A lone tryptophan sat midway along the target, a DUF2732 family protein from Sodalis, on a helical surface of leucines and alanines bordered by arginines. The starting design was a 74-residue minibinder with two helices joined by a loop.

Target sequence: MQNIDVHNTEINPSLHQLFIEARQEERRDHTYLMAMRLENWALDISRRRLGSSEAAELLRNAAETLLNQAQDID

Starting binder sequence: DDDDDESEKIAALFDRLARRIRAIDEALDELEEEELASEGGEVPSVEDEESFGRFLIIAAVDLLREAVDILTSS

This is the structural model for those sequences.
């Protein structure tokens, strides 16, 4: 046995499992929110009937907003 | 008319974006199952969460910039 308690599956698998599940739920929440943000931008373009130039500007601003959020994560 | 053509281009573009985001969500489900099944897995760190957030943002920015290139090219 290479770890001190590797074969001991009792437990605090509940703490390890709870941490993994919480992290993955947070990651799924962020992924879902990103998908919704992209869909909202698409709907905004459709509802406003934006031409290609106006849609490109909206999407360019969206990319800038996302990059600003990446700096906040740091 | 012209509005219908632009709407079709934008719809096709966002269909591609939605598929890319759904693929990320499915990959997260697979990673969670592997981590839960692998009791000996490492506990994720805060740096790992920052890396995921940054990855998601960069993937979305790349998709948005590709969309801008399509909308502004001839």
């Amino acid at each position: 046995m290479q770890n001190i308690d590797v074969h001991n599956t009792e437990i605090n698998p509940s703490l390890h499992q709870l941490f993994i599940e919480a992290r993955q739920e947070e990651r799924r929440d962020h992924t879902y929110l990103m998908a919704m943000r992209l869909e909202n931008w698409a709907l905004d373009i459709s509802r406003r009937r934006l031409g290609s130039s106006e849609a490109a500007e909206l999407l360019r601003n969206a990319a800038e907003t996302l990059l600003n959020q990446a700096q906040d994560i740091d | 008319d012209d509005d219908d053509d632009e709407s079709e281009k934008i719809a096709a573009l966002f269909d591609r974006l939605a598929r890319r985001i759904r693929a990320i969500d499915e990959a997260l489900d697979e990673l969670e199952e592997e981590e839960l099944a692998s009791e000996g897995g490492e506990v994720p760190s805060v740096e790992d969460e920052e890396s995921f957030g940054r990855f998601l943002i960069i993937a979305a920015v790349d998709l948005l910039r590709e969309a801008v290139d399509i909308l502004t090219s001839s």

All structures and binding outcomes here were computed, and none was measured in an experiment. Each variant added mutations to the incumbent, the best binder up to that point.

## Variant 1

P44W changed a loop proline lying against target F19 and R23. In helix 2, F52D replaced a ring resting on target R27, and R54H an arginine grazing target I73 and D74. Per the model, the trio probably lowered affinity greatly. No reliable placement emerged, so contacts could not explain the loss.

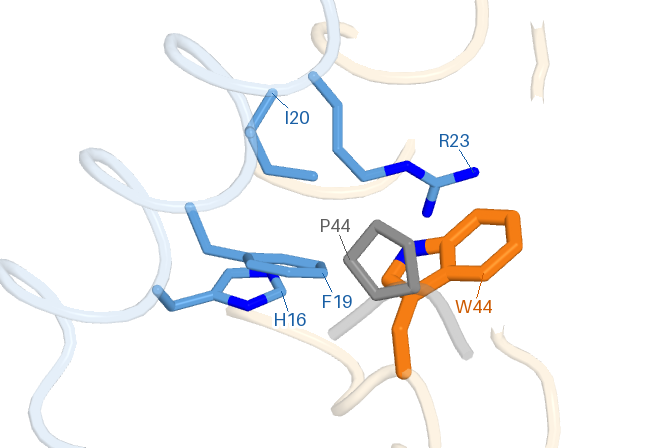
P44W near target F19 and R23, with the old side chain gray, the new one orange and target residues blue. Dashes in these pictures mark polar contacts in a single prediction; the text goes by what most predictions agree on, which may be fewer bonds.

## Variant 2

I57L, A60K and V68A altered helix 2, where the isoleucine touched target L66, Q69 and A70, the alanine target M34, and the valine target A56, L59 and R60. Predicted binding under these mutations was much improved, and all three were carried forward.

The binder shifted. Its K60 kept target M34 and hydrogen-bonded to target T31, L57 kept target L66 and A70, and A68 kept the valine's partners. A longer reach at 60 and less bulk at 68 may together have seated the helix better.

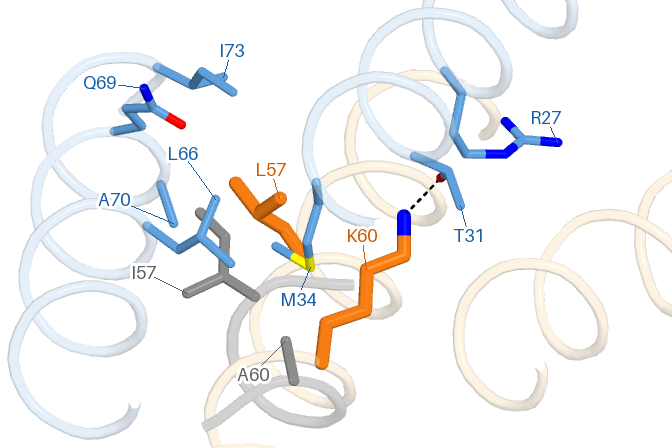
I57L and A60K with target T31, M34, L66 and A70.

## Variant 3

A11G removed a methyl resting on target A42, E33K reversed a charge with no steady partner, and T72V removed a hydroxyl bonded to target R60. In the prediction, the set appeared to impair binding severely. Binder G11 and V72 only grazed the target, while K33 approached target R28. A looser helix, charge repulsion and the missing hydrogen bond could each have contributed.

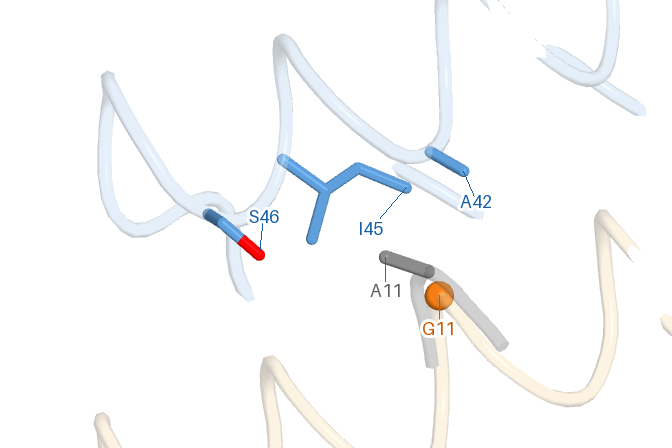
A11G beside target A42, I45 and S46.

## Variant 4

I21T replaced an isoleucine against target M34, L57F a leucine against target L66 and A70, and E33K the same unpartnered glutamate. Modelled recognition of the target was far poorer than in the incumbent. Binder T21 met target T31, F57 added target L67, and K33 had no steady contact. Binder S7, I10 and A11 lost contacts, suggesting that altered packing had unsettled the start of helix 1.

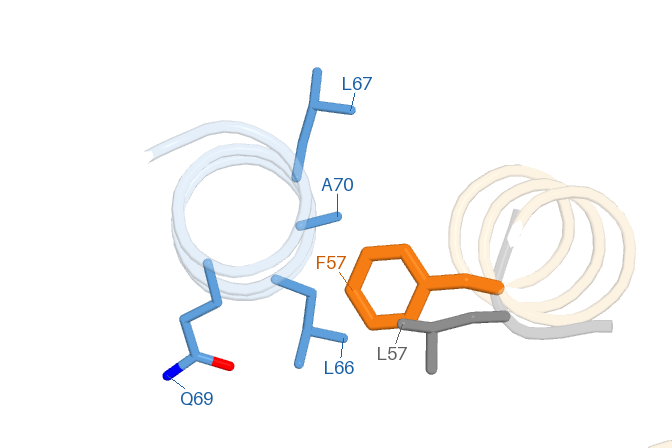
L57F among target L66, L67 and A70.

## Variant 5

V43Y changed a valine on target H16, L56F a leucine on target R27, and L71Q a leucine on target A55 and A56. Against the incumbent, predicted binding came out about equivalent, and the mutations were not kept. Binder Y43 and Q71 hydrogen-bonded to target Q17 and S52 respectively, while F56 had no steady partner. New polar contacts perhaps offset lost packing.

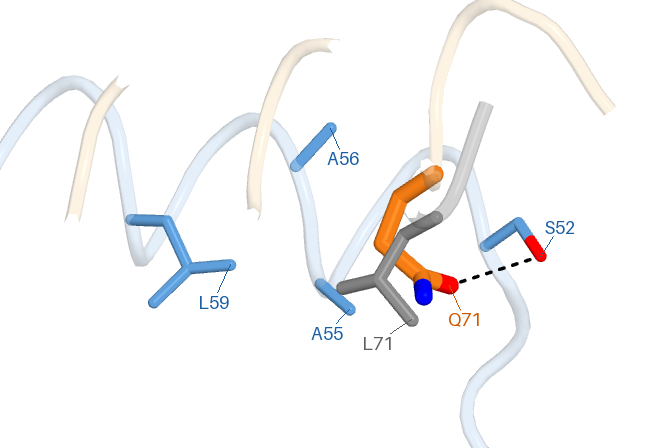
L71Q beside target S52, A55 and A56.

## Variant 6

A11L enlarged the alanine on target A42, D29N neutralized an aspartate paired with target R28, and K60D replaced the lysine on target T31 and M34. One would have expected this variant to bind more weakly than the incumbent.

In a shifted pose, binder L11 lost steady contact, N29 hydrogen-bonded to target R27, and D60 bonded to target H30 instead of T31. Leucine may have been too bulky, and aspartate too short, to preserve the earlier seating.

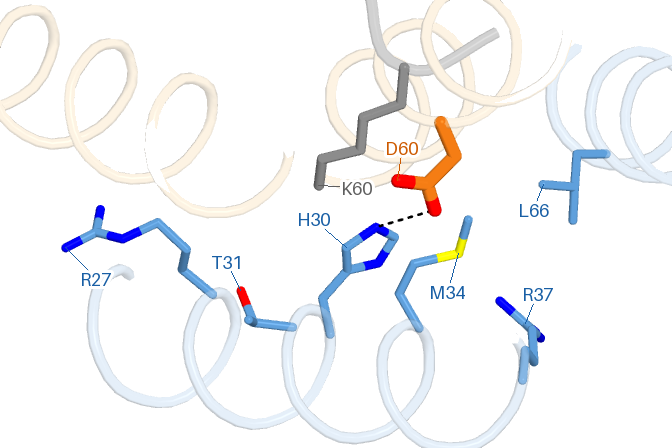
K60D with target H30, T31, M34 and L66.

## Variant 7

E6K replaced a glutamate hydrogen-bonded to target S52, and V46K a valine against target F19. Per the model, the pair probably lowered affinity. Neither lysine found a steady partner, and binder E49 lost its salt bridge to target R27. Added positive charge may have suited these arginine-bearing regions poorly.

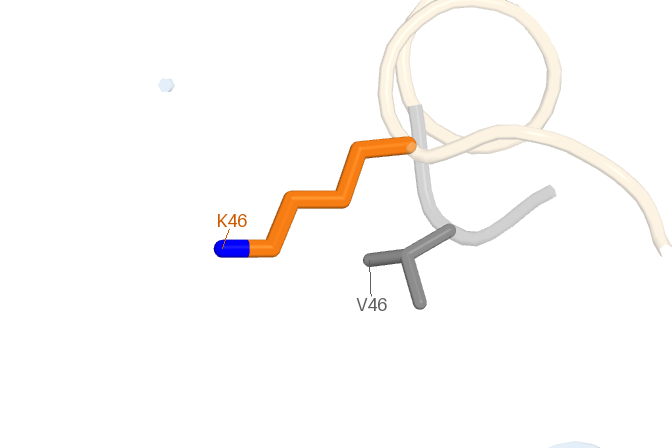
V46K, with the old binder laid onto the new pose and no target residue close enough to draw.

## Variant 8

I10L altered a side chain nestled against target I45, G51 and S52, I21T one on target M34, and D69E one salt-bridged to target R60. Computed binding under these mutations was badly impaired. The complex was too uncertain to read contacts from. I21T had now featured in two large losses, though never alone.

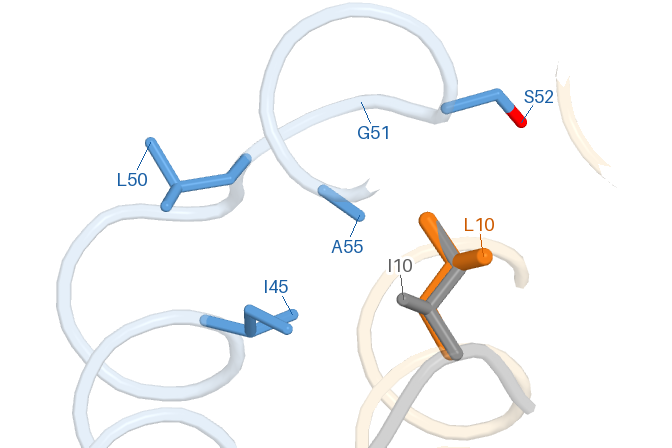
I10L near target I45, G51 and S52.

## Variant 9

D15R replaced an aspartate grazing target E39 and A42, D25E lengthened one touching target R27 and hydrogen-bonded to T31, and L36I changed a leucine on target Q17. In the model, the set appeared to improve binding, and it became the incumbent.

Binder E25 kept the hydrogen bond and lay against target R28, T31 and Y32, while binder E8 gained a bond to target S46. Neither binder R15 nor I36 engaged much, so glutamate's extra reach was a plausible but unisolated explanation.

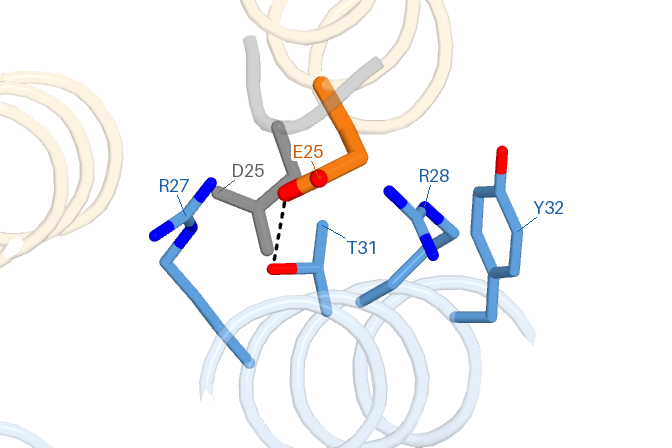
D25E among target R27, R28, T31 and Y32.

## Variant 10

E25L replaced that glutamate on target R28, T31 and Y32, and G53K a glycine skimming target R27. Predicted recognition was about equal to that of the incumbent, which stayed. Binder L25 kept the packing without the hydrogen bond, and K53 formed a salt bridge with target E26. Either packing mattered most at position 25, or the new bridge compensated.

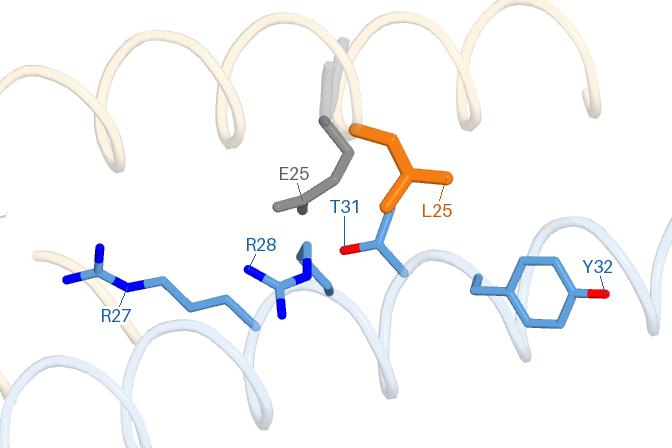
E25L against target R28, T31 and Y32.

## Variant 11

V46E changed the valine on target F19. E49L replaced a glutamate that touched target I20, hydrogen-bonded to target Q24 and paired with target R27. Against the incumbent, modelled binding was stronger, and both mutations were kept.

Binder E46 settled on target H16 and I20, and L49 on target I20, R23 and Q24. The binder's loop gained contacts with target E21 and Q24. Closer packing along this target helix seemingly outweighed the lost polar bonds.

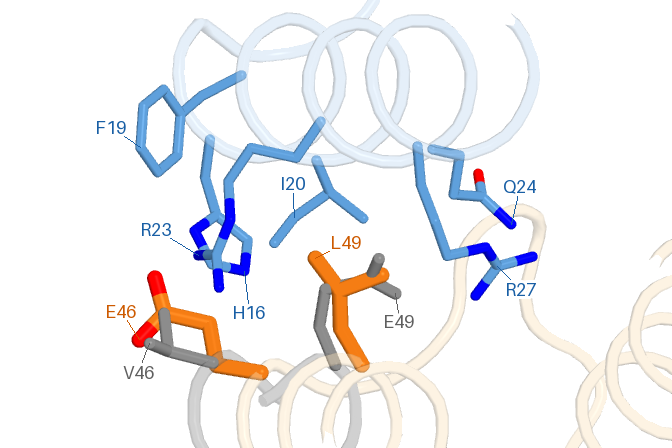
E49L and V46E with target H16, I20, R23 and Q24.

## Variant 12

E46L replaced the glutamate on target H16 and I20, K60F the lysine on target T31, M34 and L66, and V61L a valine on target L66 and L67. One would have expected far weaker binding than with the incumbent. No dependable pose was found, so crowding and loss of the lysine's hydrogen bond remained guesses.

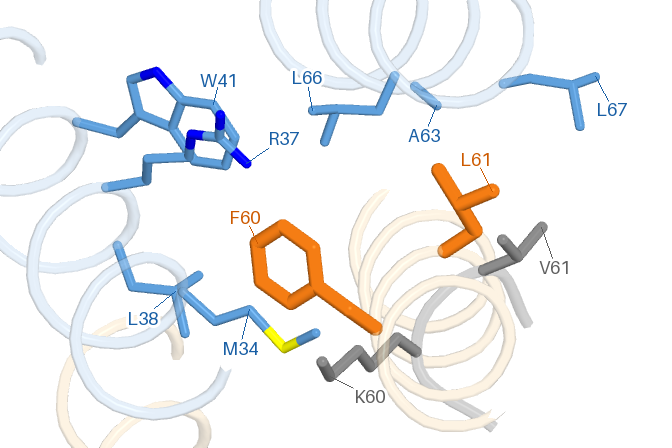
K60F and V61L near target M34, W41, L66 and L67.

## Variant 13

D29I removed salt bridges to target R27 and R28, E50R changed a glutamate grazing target R23, and V61A trimmed the valine on target L66 and L67. Per the model, affinity probably changed little, and the incumbent stayed. Binder I29 lay against target Q24 and R28, R50 reached target I73, and A61 added target A63. This packing may have made up for the bridges.

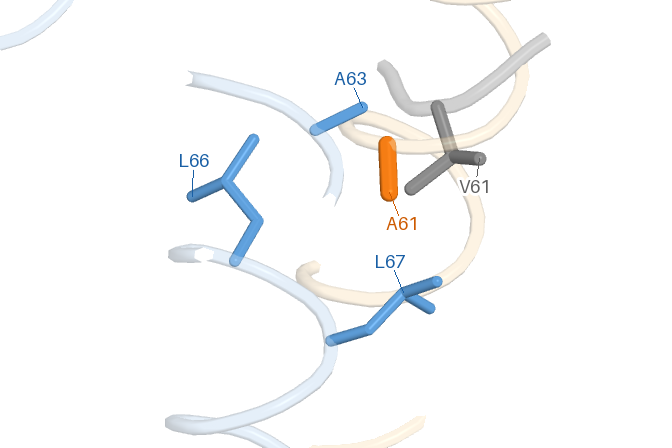
V61A beside target A63, L66 and L67.

## Variant 14

I10T changed the isoleucine on target I45, G51 and S52, D29E the aspartate bridging target R27 and R28, and L49F the leucine on target I20, R23 and Q24. Predicted binding was roughly preserved, and nothing was carried forward. Binder T10 kept target I45, E29 still paired with target R28, and F49 covered target R23, Q24 and R27. Each apparently retained enough of its role.

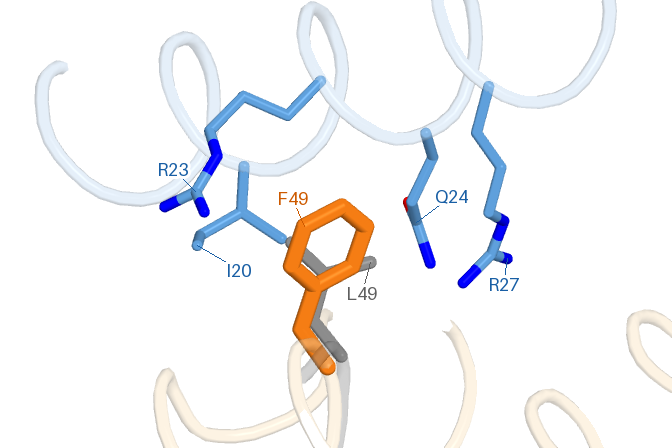
L49F with target I20, R23, Q24 and R27.

## Variant 15

D29I again removed the bridges to target R27 and R28, while T72D replaced the threonine bonded to target R60. The pair appeared to have little effect on computed binding and was not kept. Binder I29 leaned on target R28, and D72 formed a salt bridge with target R60. Charge at position 29 again looked dispensable.

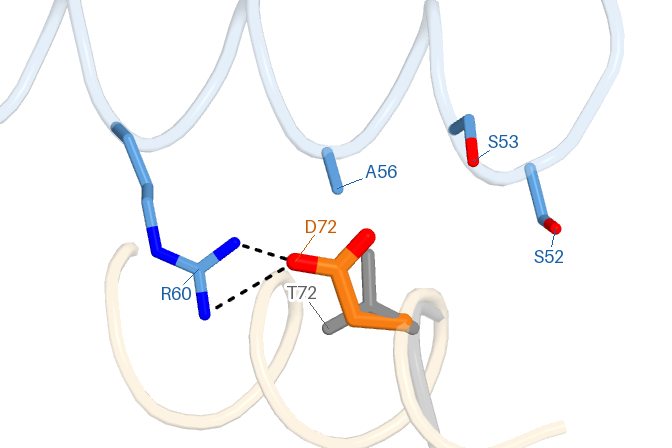
T72D near target A56 and R60.

## Variant 16

E50H changed the glutamate skimming target R23, L64Y a leucine on target M34, A62 and A63, and A68V the alanine on target A56, L59 and R60. Modelled recognition was poorer than in the incumbent. Binder H50 only brushed target I73. Binder Y64 added target L38, L59 and L66, but V68 lacked the alanine's backbone hydrogen bond to target R60. Extra bulk may have wedged the helices apart despite the wider contact.

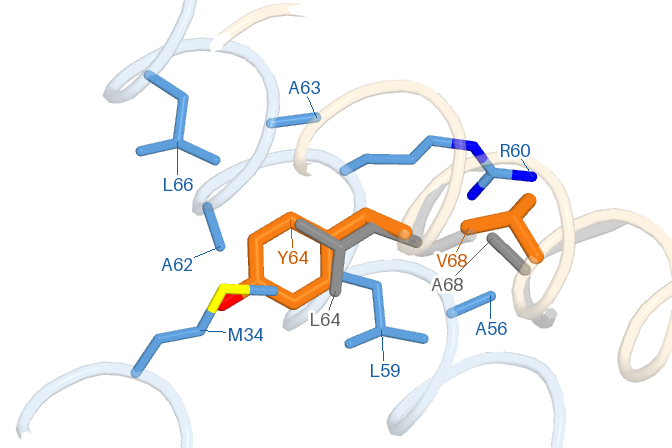
L64Y and A68V with target M34, L59, R60 and A63.

## Variant 17

E25R reversed a charge paired with target R27, D69P replaced a helical aspartate paired with target R60, and L71F enlarged a leucine on target S52, A55 and A56. Against the incumbent, predicted binding was far weaker. The model gave no trustworthy arrangement to inspect. Repulsion between arginines, a proline-distorted helix and crowding were all possible.

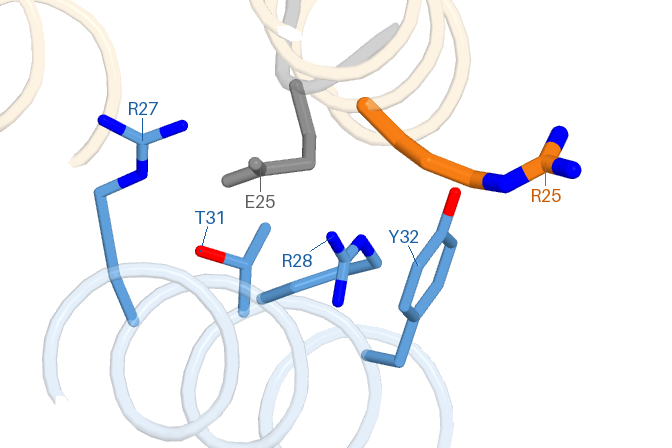
E25R near target R27, R28, T31 and Y32, with the variant laid onto the earlier design's pose.

## Variant 18

A18Q enlarged an alanine against target A35, L38 and E39. D29A removed the bridges to target R27 and R28, and E32R replaced a glutamate bonded to target Q24 and R27. One would have expected this variant to bind much more weakly than the incumbent.

Binder Q18 kept target A35 and L38, but A29 and R32 hardly engaged, and binder R22 and E25 lost their salt bridges. Crowding at 18 or the loss of acids facing the target's arginines could have been responsible.

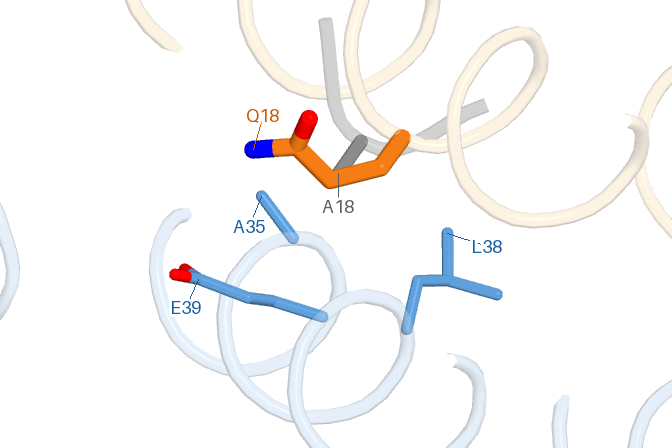
A18Q against target A35, L38 and E39.

## Variant 19

E39P changed an unpartnered glutamate late in helix 1, E42R a loop residue grazing target Q17, and V43P a valine on target Q17, I20 and E21. Per the model, the set probably lowered affinity. None of the new residues held a steady contact, and binder P44 lost target I20 and Q24. The added prolines may have bent the loop away.

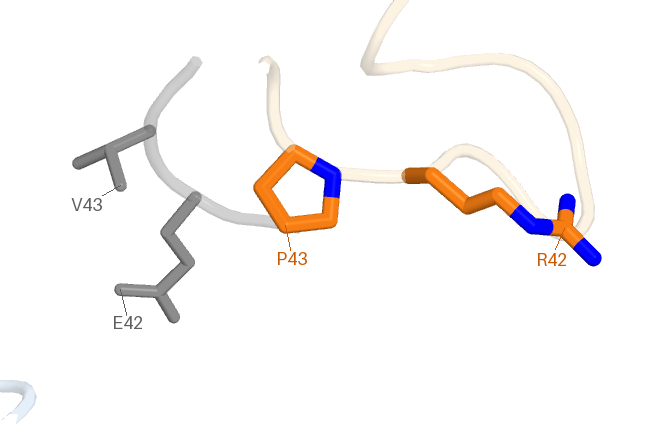
V43P and E42R, with the old binder laid onto the new pose and no target residue near enough to draw.

## What the predictions favored

Variant 11 was the best design overall, with far better predicted binding than the start and a confidently modelled interface. It carried D15R, D25E, L36I, V46E, E49L, I57L, A60K and V68A.

Final binder sequence: DDDDDESEKIAALFRRLARRIRAIEEALDELEEEEIASEGGEVPSEEDLESFGRFLLIAKVDLLREAADILTSS

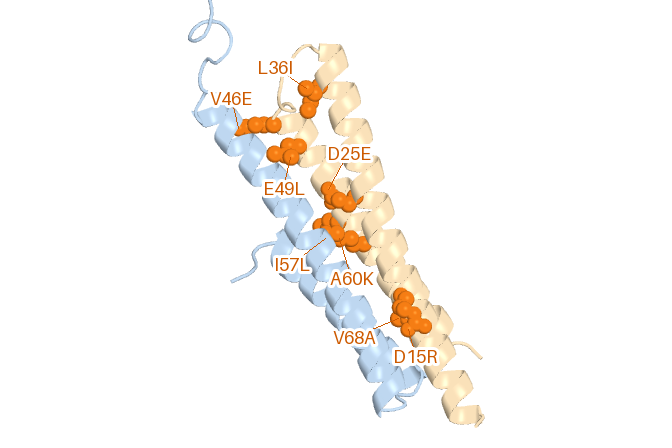
The final complex, with the target pale blue, the binder pale orange and side chains that differ from the start as orange spheres.

Mutations always came in groups, so preferences at single positions remained inferences. The predictions favored a nonpolar core of binder I10, F14, I21, L57, V61 and L64, with the never-mutated F14 reaching the target's tryptophan, W41. Alanine suited the close approaches at binder positions 11, 18 and 68. Binder V43, P44, E46 and L49 extended the packing around target I20.

Around that core, the predictions favored long side chains at binder positions 25 and 60 that reached target T31. They also favored an acid at 32 facing target R27, and acidic or hydrogen-bonding residues at 69 and 72 facing target R60. Binder position 29 tolerated either an acid or isoleucine. Changes to avoid, on this evidence, were aromatic bulk at binder positions 57, 60 and 64, threonine at 21, positive charge facing target R27 and R28, and new prolines in the helices or loop.